The site on this target, a DUF6894 family protein from Bradyrhizobium, mixes nonpolar and acidic side chains across strands and helix. A binder has to cover the nonpolar surface without leaving buried carboxylates short of partners. All structures and binding outcomes here come from computation, not measurement.

Target sequence: MTRYYFDLRDGDIFIKDAEGLELLDIAEAQIEAAEFLCDMVKDISMREALLPGYPMSVEVRQADQIVLILGFTFPKRS

Starting antibody Fv: VH: EVQLQESGPSLVKPSQTLSLTCSVTGDSVTSRLWSWIRKFPGNKLEYMGYIYNERYIDYHPSLKSRISITRDTSKNQYYLQLNSVTTEDTATYYCARGNYDYWGQGTSVTVSS VL: DIVLTQSPATLSVTPGDSVSLSCRASQSVEDNLHWYQQKSHESPRLLIKYASDRMSGIPSRFSGSGSGTDFTLSINSVETEDFGMYFCQQGLNMPATFGGGTKLEIK

Here is the predicted structure of the unmutated complex.
Amino acid sequence: MTRYYFDLRDGDIFIKDAEGLELLDIAEAQIEAAEFLCDMVKDISMREALLPGYPMSVEVRQADQIVLILGFTFPKRS
Amino acid sequence: EVQLQESGPSLVKPSQTLSLTCSVTGDSVTSRLWSWIRKFPGNKLEYMGYIYNERYIDYHPSLKSRISITRDTSKNQYYLQLNSVTTEDTATYYCARGNYDYWGQGTSVTVSS
Amino acid sequence: DIVLTQSPATLSVTPGDSVSLSCRASQSVEDNLHWYQQKSHESPRLLIKYASDRMSGIPSRFSGSGSGTDFTLSINSVETEDFGMYFCQQGLNMPATFGGGTKLEIK
């Protein structure tokens, strides 16, 4: 069991996870990161989040090191 | 149009709990980070905390022992609770959207015997 | 906490004057410095985000500059609706902090 932290990037806002989750390995952390990202994307559809270049990602930390970044951006139109 | 409106008591006695409500229209409380900010007499603004969701909440370190920020997604509202108030908590309280692009009109709260 | 120091505390000017408002941070905030206007009996209004990015609907006479620790809000040809309080705010390091404000008043 290892504690992984799931920091969020929602546009210009960065939200650091102070709690973390005890997980078996990085494979479980990938699944959790995908779930956090999906929740963020579902919320973005309820607002004016059609702006190009709006970054959304989940940064997974272990022992103060980033071990995974999972995210996407909408392409710019110009 | 995004609008925020604070509601709650204008007078609270020392040692009591201050409870405020922010009602949000034109946006969903689930889609953004939502903050509480207060302005003291003398024009000093102080960040108090934010809620993104039930897992991601931040509080000013000086308030952490007595502040709580919560939300009710079915009413599209979020709340401030400040315990054990003193006269130093007398301020105008604002709710604001996460990047501070929309603010409520503010509610004046006096803490007095 | 990052301390933001605004100067001067008060500016007394005549409409048509051009002014500069200063905000100095106790440590670098990069470009994460934002400017607000607050008129009497109103809530704050975001004017400039990220040092220089003017918000939609804000007149072009408002401009921001600076990075790191020293920032300036400029108002070219002050109009009567511009009088009020101006605050800077940093969001790089939590907690977010605000400057003490500059009062722009008519003389």

HC and LC mark the binder's heavy and light chains, each numbered sequentially, and residues without a prefix belong to the target. Initially, HC CDR-H2 lies against Leu8, Ile15 and Phe36, HC Arg55 forms salt bridges with Asp17 and Glu19, and CDR-H1 reaches Ile13 and Asp43.

The first design combines HC Tyr50→Gln and HC Tyr52→Ala in CDR-H2. HC Tyr50 grazes Ile15, while HC Tyr52 packs against Leu8 and Ile15 and hydrogen-bonds to Asp10. Predicted binding moves sharply downward relative to the start, and no reliable pose emerges. Losing the ring and hydroxyl at HC 52 is the likelier cause, since that residue makes more contact.

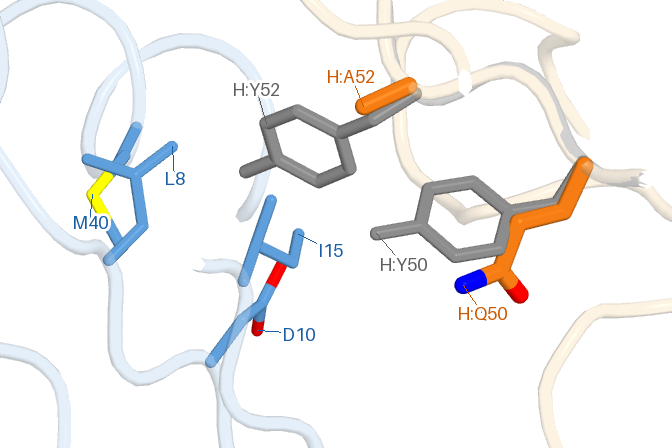
HC Tyr52→Ala and HC Tyr50→Gln are overlaid on the earlier pose near Leu8, Asp10 and Ile15, with old side chains gray, new ones orange and target residues blue. The close-ups each come from a single predicted structure, whose polar contacts are dashed; only those that persist from model to model count as bonds in the text.

The next design pairs HC Ser31→Gly in CDR-H1 with LC Met55→Leu in CDR-L2. The serine brushes Asp43, and the methionine has no persistent contact. Here the substitutions raise predicted binding, and both are kept. HC Gly31 lightly touches Asp10, Ile13 and Arg47, while LC Leu55 stays off the target. The pose shifts: HC Arg55 leaves Asp17 and Glu19 for Glu35 and Asp39, HC Ser28 hydrogen-bonds to the Met46 backbone, HC Thr30 meets Arg47, and HC Tyr52 adds packing against Asp10. Glycine may let the loop settle differently, although its effect is not isolated.

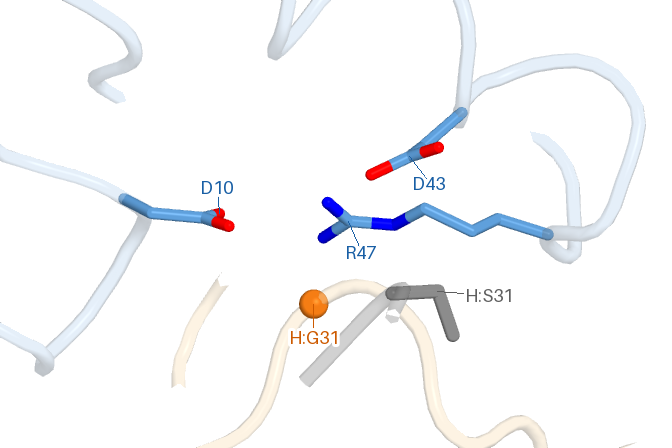
HC Ser31→Gly is shown with Asp10, Asp43 and Arg47.

HC Glu54→Pro in CDR-H2 and LC Asp31→Lys in CDR-L1 replace two acidic residues, neither in steady contact with the target. Per the model, the pair probably lowers affinity and is not retained. The new residues make no steady contact either, so contacts do not explain the result. Proline might strain the loop that presents HC Tyr52, Arg55 and Tyr56.

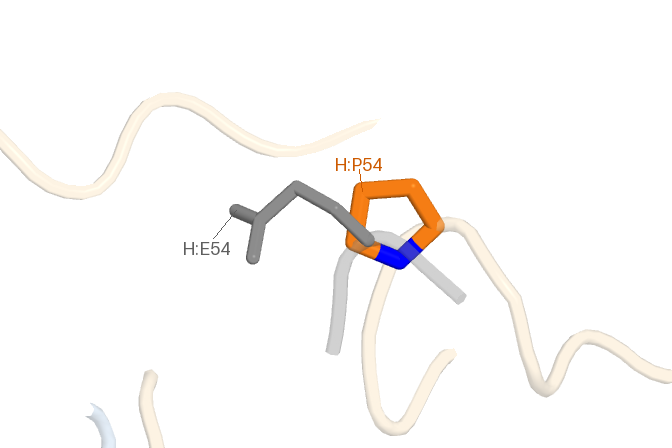
HC Glu54→Pro is shown, with no target residue near enough to draw.

HC Tyr50→Arg is tested with HC Arg55→Pro. The tyrosine skims Ile15, and the arginine pairs with Glu35 and Asp39 while resting on Phe36. Modelled binding falls far below that of the best design so far, with no dependable pose. Proline cannot form salt bridges, and arginine at HC 50 would put a charge near a nonpolar residue. Either could be responsible.

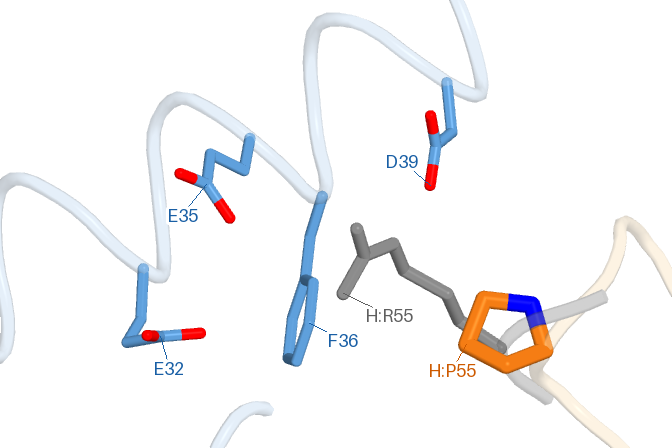
HC Arg55→Pro is overlaid on the earlier pose beside Glu35, Phe36 and Asp39.

Another design carries HC Tyr52→Phe and HC Tyr56→Leu. Both tyrosines pack on Leu8 and Ile15. HC Tyr52 also hydrogen-bonds to Asp10, while HC Tyr56 touches Phe36 and hydrogen-bonds to the Phe6 backbone. Here the substitutions greatly lower predicted binding, and the complex cannot be placed with confidence. Both replacements are hydrophobic but lack a hydroxyl, suggesting that nonpolar bulk alone is insufficient.

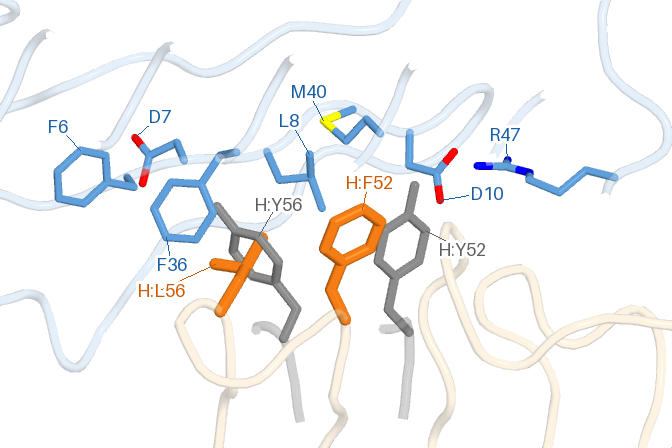
HC Tyr52→Phe and HC Tyr56→Leu are shown with Phe6, Leu8, Asp10 and Phe36.

HC Ser28→Gly and HC Tyr56→Phe alter residues that hydrogen-bond to the target backbone, at Met46 and Phe6 respectively. The model indicates that affinity probably drops. HC Phe56 preserves the packing on Leu8, Ile15 and Phe36 but loses the hydrogen bond, and HC Gly28 has no lasting contact. The lost bonds plausibly explain the decline, though their shares cannot be separated.

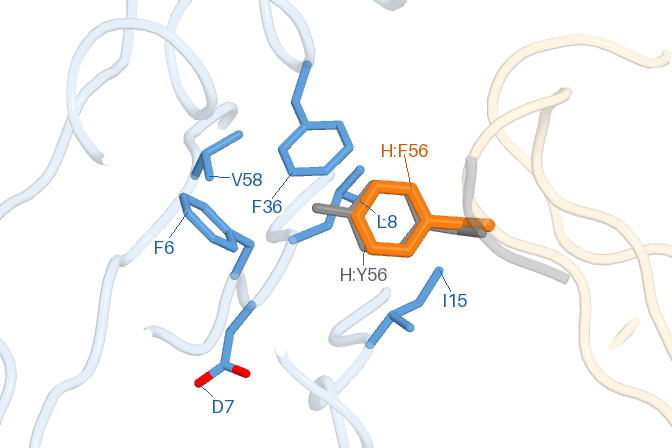
HC Tyr56→Phe is shown with Phe6, Leu8, Ile15 and Phe36.

HC Tyr52→Val and HC Arg55→Asp change the residue that spans Leu8, Asp10 and Ile15 and the one that pairs with Glu35 and Asp39. Computed binding moves steeply downward, and no credible pose remains. Valine is short and cannot hydrogen-bond to Asp10, while aspartate would probably be repelled by the acidic helix.

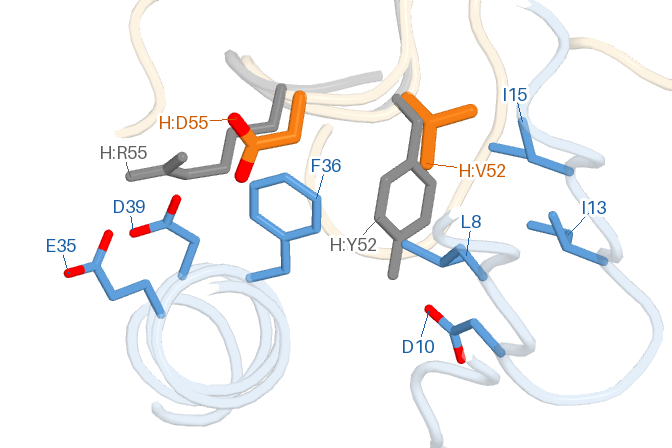
HC Tyr52→Val and HC Arg55→Asp are overlaid on the earlier pose near Leu8, Asp10, Ile15, Glu35 and Asp39.

HC Arg32→Glu in CDR-H1 accompanies LC Asn32→Gly in CDR-L1. The arginine only grazes Ile13, and the asparagine has no regular contact. Here the pair raises predicted binding, and both substitutions carry forward. HC Glu32 grazes Ile13 just as arginine did, and LC Gly32 makes no steady contact, so the contacts offer no explanation.

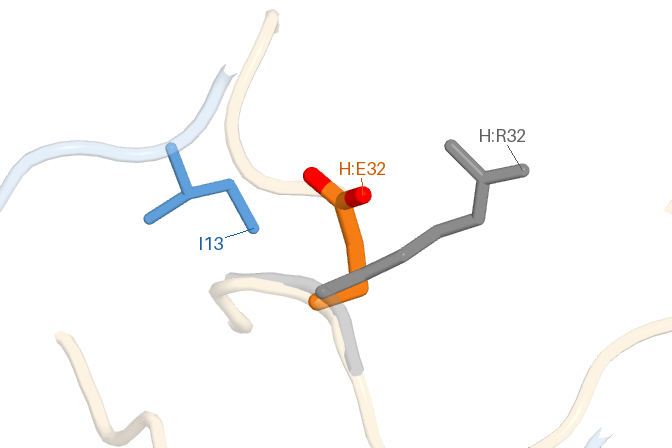
HC Arg32→Glu is shown beside Ile13.

HC Arg55→Lys and HC Tyr56→Leu act on neighbors that both touch Phe36, the first also binding Glu35 and Asp39 and the second Phe6, Leu8 and Ile15. Per the model, affinity probably falls a long way, and the pose becomes uncertain. Lysine keeps the charge but lacks the flat guanidinium group that can bridge carboxylates. Leucine at HC 56 has already appeared in one large predicted loss, however, so lysine itself may not be at fault.

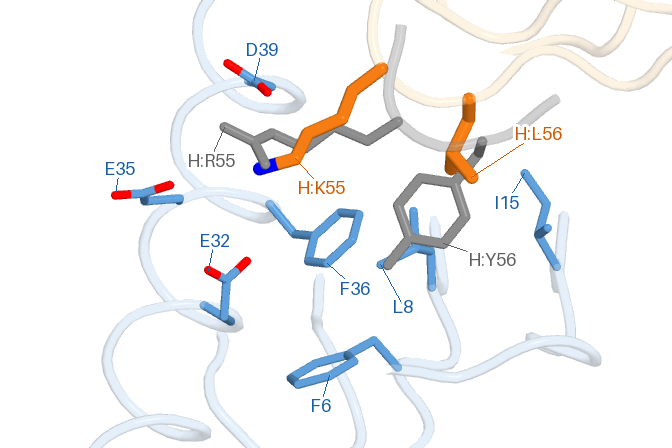
HC Arg55→Lys and HC Tyr56→Leu are shown with Phe6, Leu8, Ile15, Glu35, Phe36 and Asp39.

HC Thr30→Ile is combined with HC Tyr52→Phe. The threonine packs against Asp43 and Met46, and the tyrosine covers Leu8, Ile13 and Ile15 while hydrogen-bonding to Asp10. Relative to the best design so far, predicted binding moves far downward, without a trustworthy pose. Phenylalanine at HC 52 now features in two such outcomes, which points toward the hydroxyl, although isoleucine may also sit poorly against Asp43.

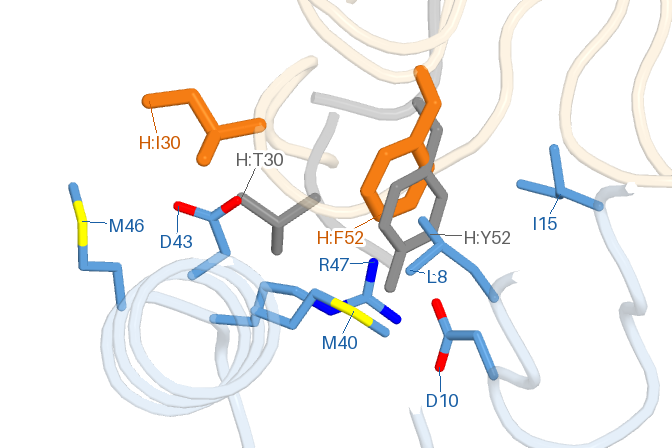
HC Tyr52→Phe and HC Thr30→Ile are shown with Leu8, Asp10, Ile15, Asp43 and Met46.

HC Thr30→Arg and LC Gly32→Tyr enlarge one residue that touches Asp43 and Met46 and another with no steady contact. Here the substitutions lower expected binding. HC Arg30 packs on Asp43 without forming a salt bridge, and both this position and framework residue HC Thr73 lose Met46. HC Tyr50 gains packing on Ile15, while LC Tyr32 stays clear of the target. The compact threonine may fit better against the helix.

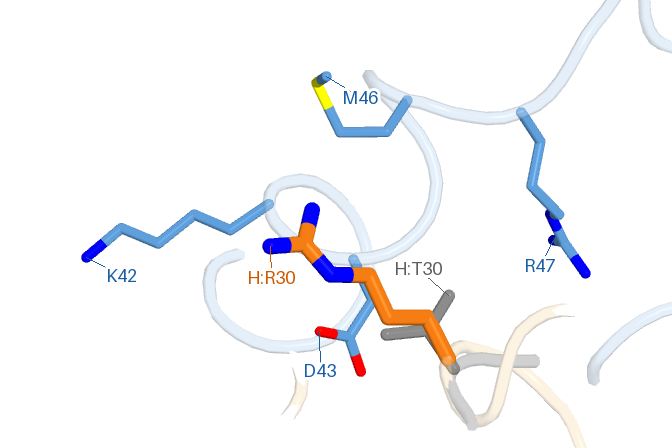
HC Thr30→Arg is shown with Asp43, Met46 and Arg47.

HC Gly31→Ser restores the starting residue at a position lightly touching Asp10, Ile13 and Arg47, while HC Tyr52→Lys replaces the ring beside Leu8, Asp10 and Ile15. The model suggests a much lower affinity and yields no reliable pose. Lysine could in principle pair with Asp10, but it is probably a poor cover for the adjacent nonpolar residues. The serine may also contribute.

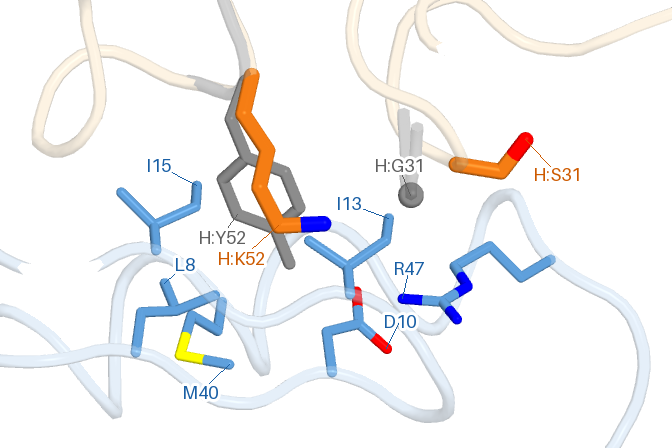
HC Tyr52→Lys and HC Gly31→Ser are overlaid on the earlier pose near Leu8, Asp10, Ile15 and Arg47.

HC Asp101→Glu in CDR-H3 is paired with LC Asp31→Lys, and neither aspartate has a persistent target contact. Predicted binding moves upward, making this the best design so far. The new residues also stay off the target, though HC Ser28 gains packing on Met46. An indirect effect, such as reduced repulsion from the acidic target, is possible. The recurrence of LC Lys31 suggests that HC Pro54 caused the earlier decline, although the backgrounds differ.

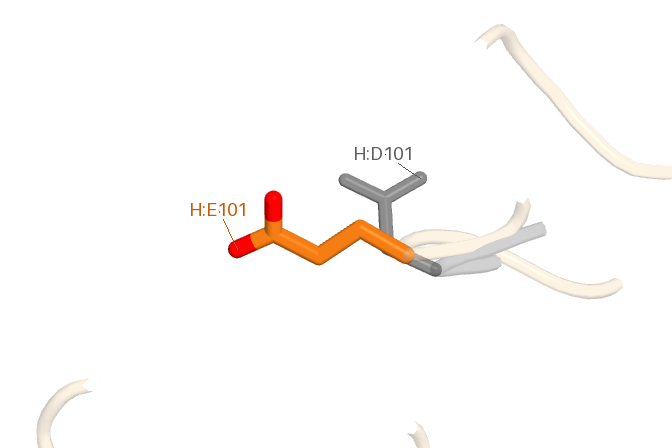
HC Asp101→Glu is shown, with no target residue within drawing range.

HC Gly31→Ser returns, now with LC Gly32→Met. The HC glycine skims Asp10, Ile13 and Arg47, and the LC glycine has no steady contact. Here the pair markedly lowers predicted binding. HC Ser31 nevertheless packs on Asp43 and forms hydrogen bonds with Asp43 and Arg47, while LC Met32 remains out of contact. Added hydrogen bonds thus do not guarantee a better prediction. One or both loops may need the conformational freedom of glycine.

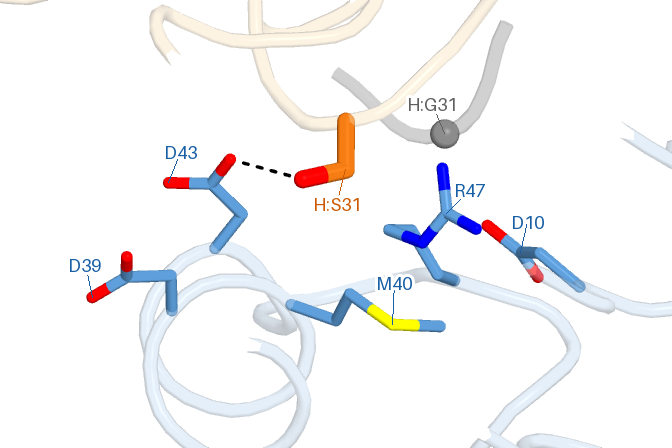
HC Gly31→Ser is shown with Asp10, Asp43 and Arg47.

HC Gly31→Lys and HC Tyr52→Trp change the glycine near Asp10, Ile13 and Arg47 and the tyrosine on Leu8, Asp10 and Ile15. Per the model, affinity probably drops severely, and no convincing pose is found. Tryptophan is wider than tyrosine and places its hydrogen-bond donor differently, while lysine brings bulk and positive charge near Arg47. Either could disrupt the fit.

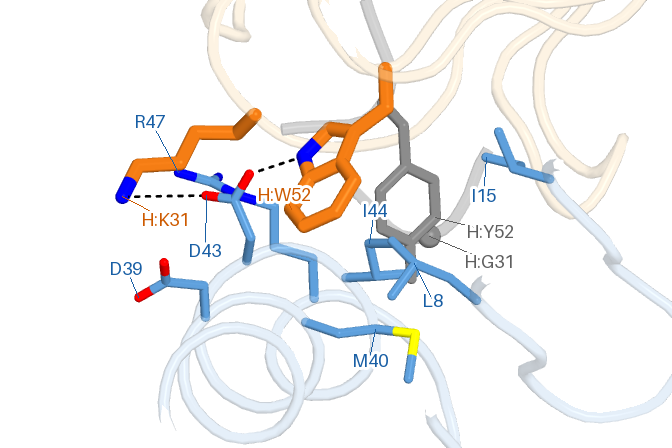
HC Tyr52→Trp and HC Gly31→Lys are shown with Leu8, Ile15, Asp43 and Arg47.

HC Tyr52→Lys and HC Tyr56→Phe replace the residues that share Leu8 and Ile15 and hydrogen-bond to Asp10 and the Phe6 backbone. Modelled binding moves far downward, with no settled pose. Because HC Phe56 earlier accompanied a smaller loss and retained its packing, the lysine is the likelier main cause.

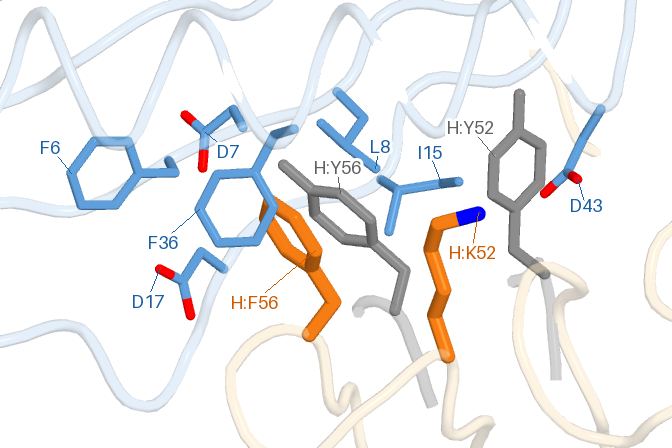
HC Tyr56→Phe and HC Tyr52→Lys are shown with Phe6, Leu8, Ile15 and Phe36.

The best design overall carries HC Ser31→Gly, HC Arg32→Glu, HC Asp101→Glu, LC Asp31→Lys, LC Asn32→Gly and LC Met55→Leu. It is predicted to bind far better than the start, with moderate confidence in the modelled interface.

Final sequence: VH: EVQLQESGPSLVKPSQTLSLTCSVTGDSVTGELWSWIRKFPGNKLEYMGYIYNERYIDYHPSLKSRISITRDTSKNQYYLQLNSVTTEDTATYYCARGNYEYWGQGTSVTVSS VL: DIVLTQSPATLSVTPGDSVSLSCRASQSVEKGLHWYQQKSHESPRLLIKYASDRLSGIPSRFSGSGSGTDFTLSINSVETEDFGMYFCQQGLNMPATFGGGTKLEIK

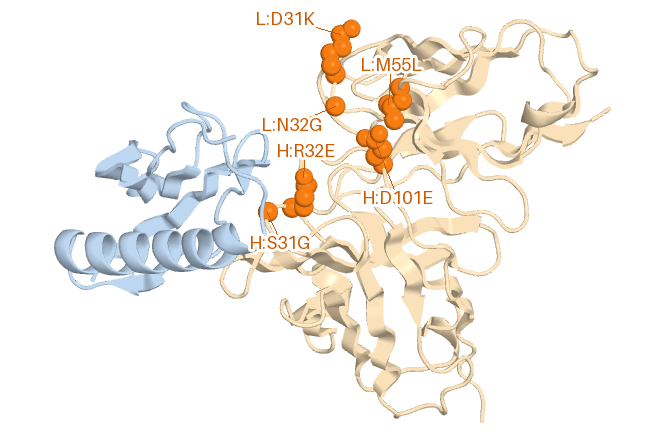
The final complex is shown with the target pale blue, the binder pale orange and the side chains that differ from the start as orange spheres.

The predictions favor an interface centered on HC CDR-H2. Tyrosines at HC 52 and HC 56 cover Leu8 and Ile15 while hydrogen-bonding to Asp10 and the Phe6 backbone, respectively. Arginine at HC 55 pairs with Glu35 and Asp39 and shares Phe36 with HC Tyr56. Around this core, small polar HC Ser28 and HC Thr30 fit against Met46, with the threonine also on Asp43. HC Leu33 touches Ile15, and framework HC Arg71 forms a salt bridge with Asp43.

The predictions also favor glycine at HC 31 and LC 32. They disfavor replacing either central tyrosine, even with another aromatic, as well as replacing HC Arg55, enlarging HC 30 or putting proline into CDR-H2. Because every substitution came with a partner, these preferences are inferences, and the predicted gains all arise from changes at the edge of the interface or outside it, with the core residues intact.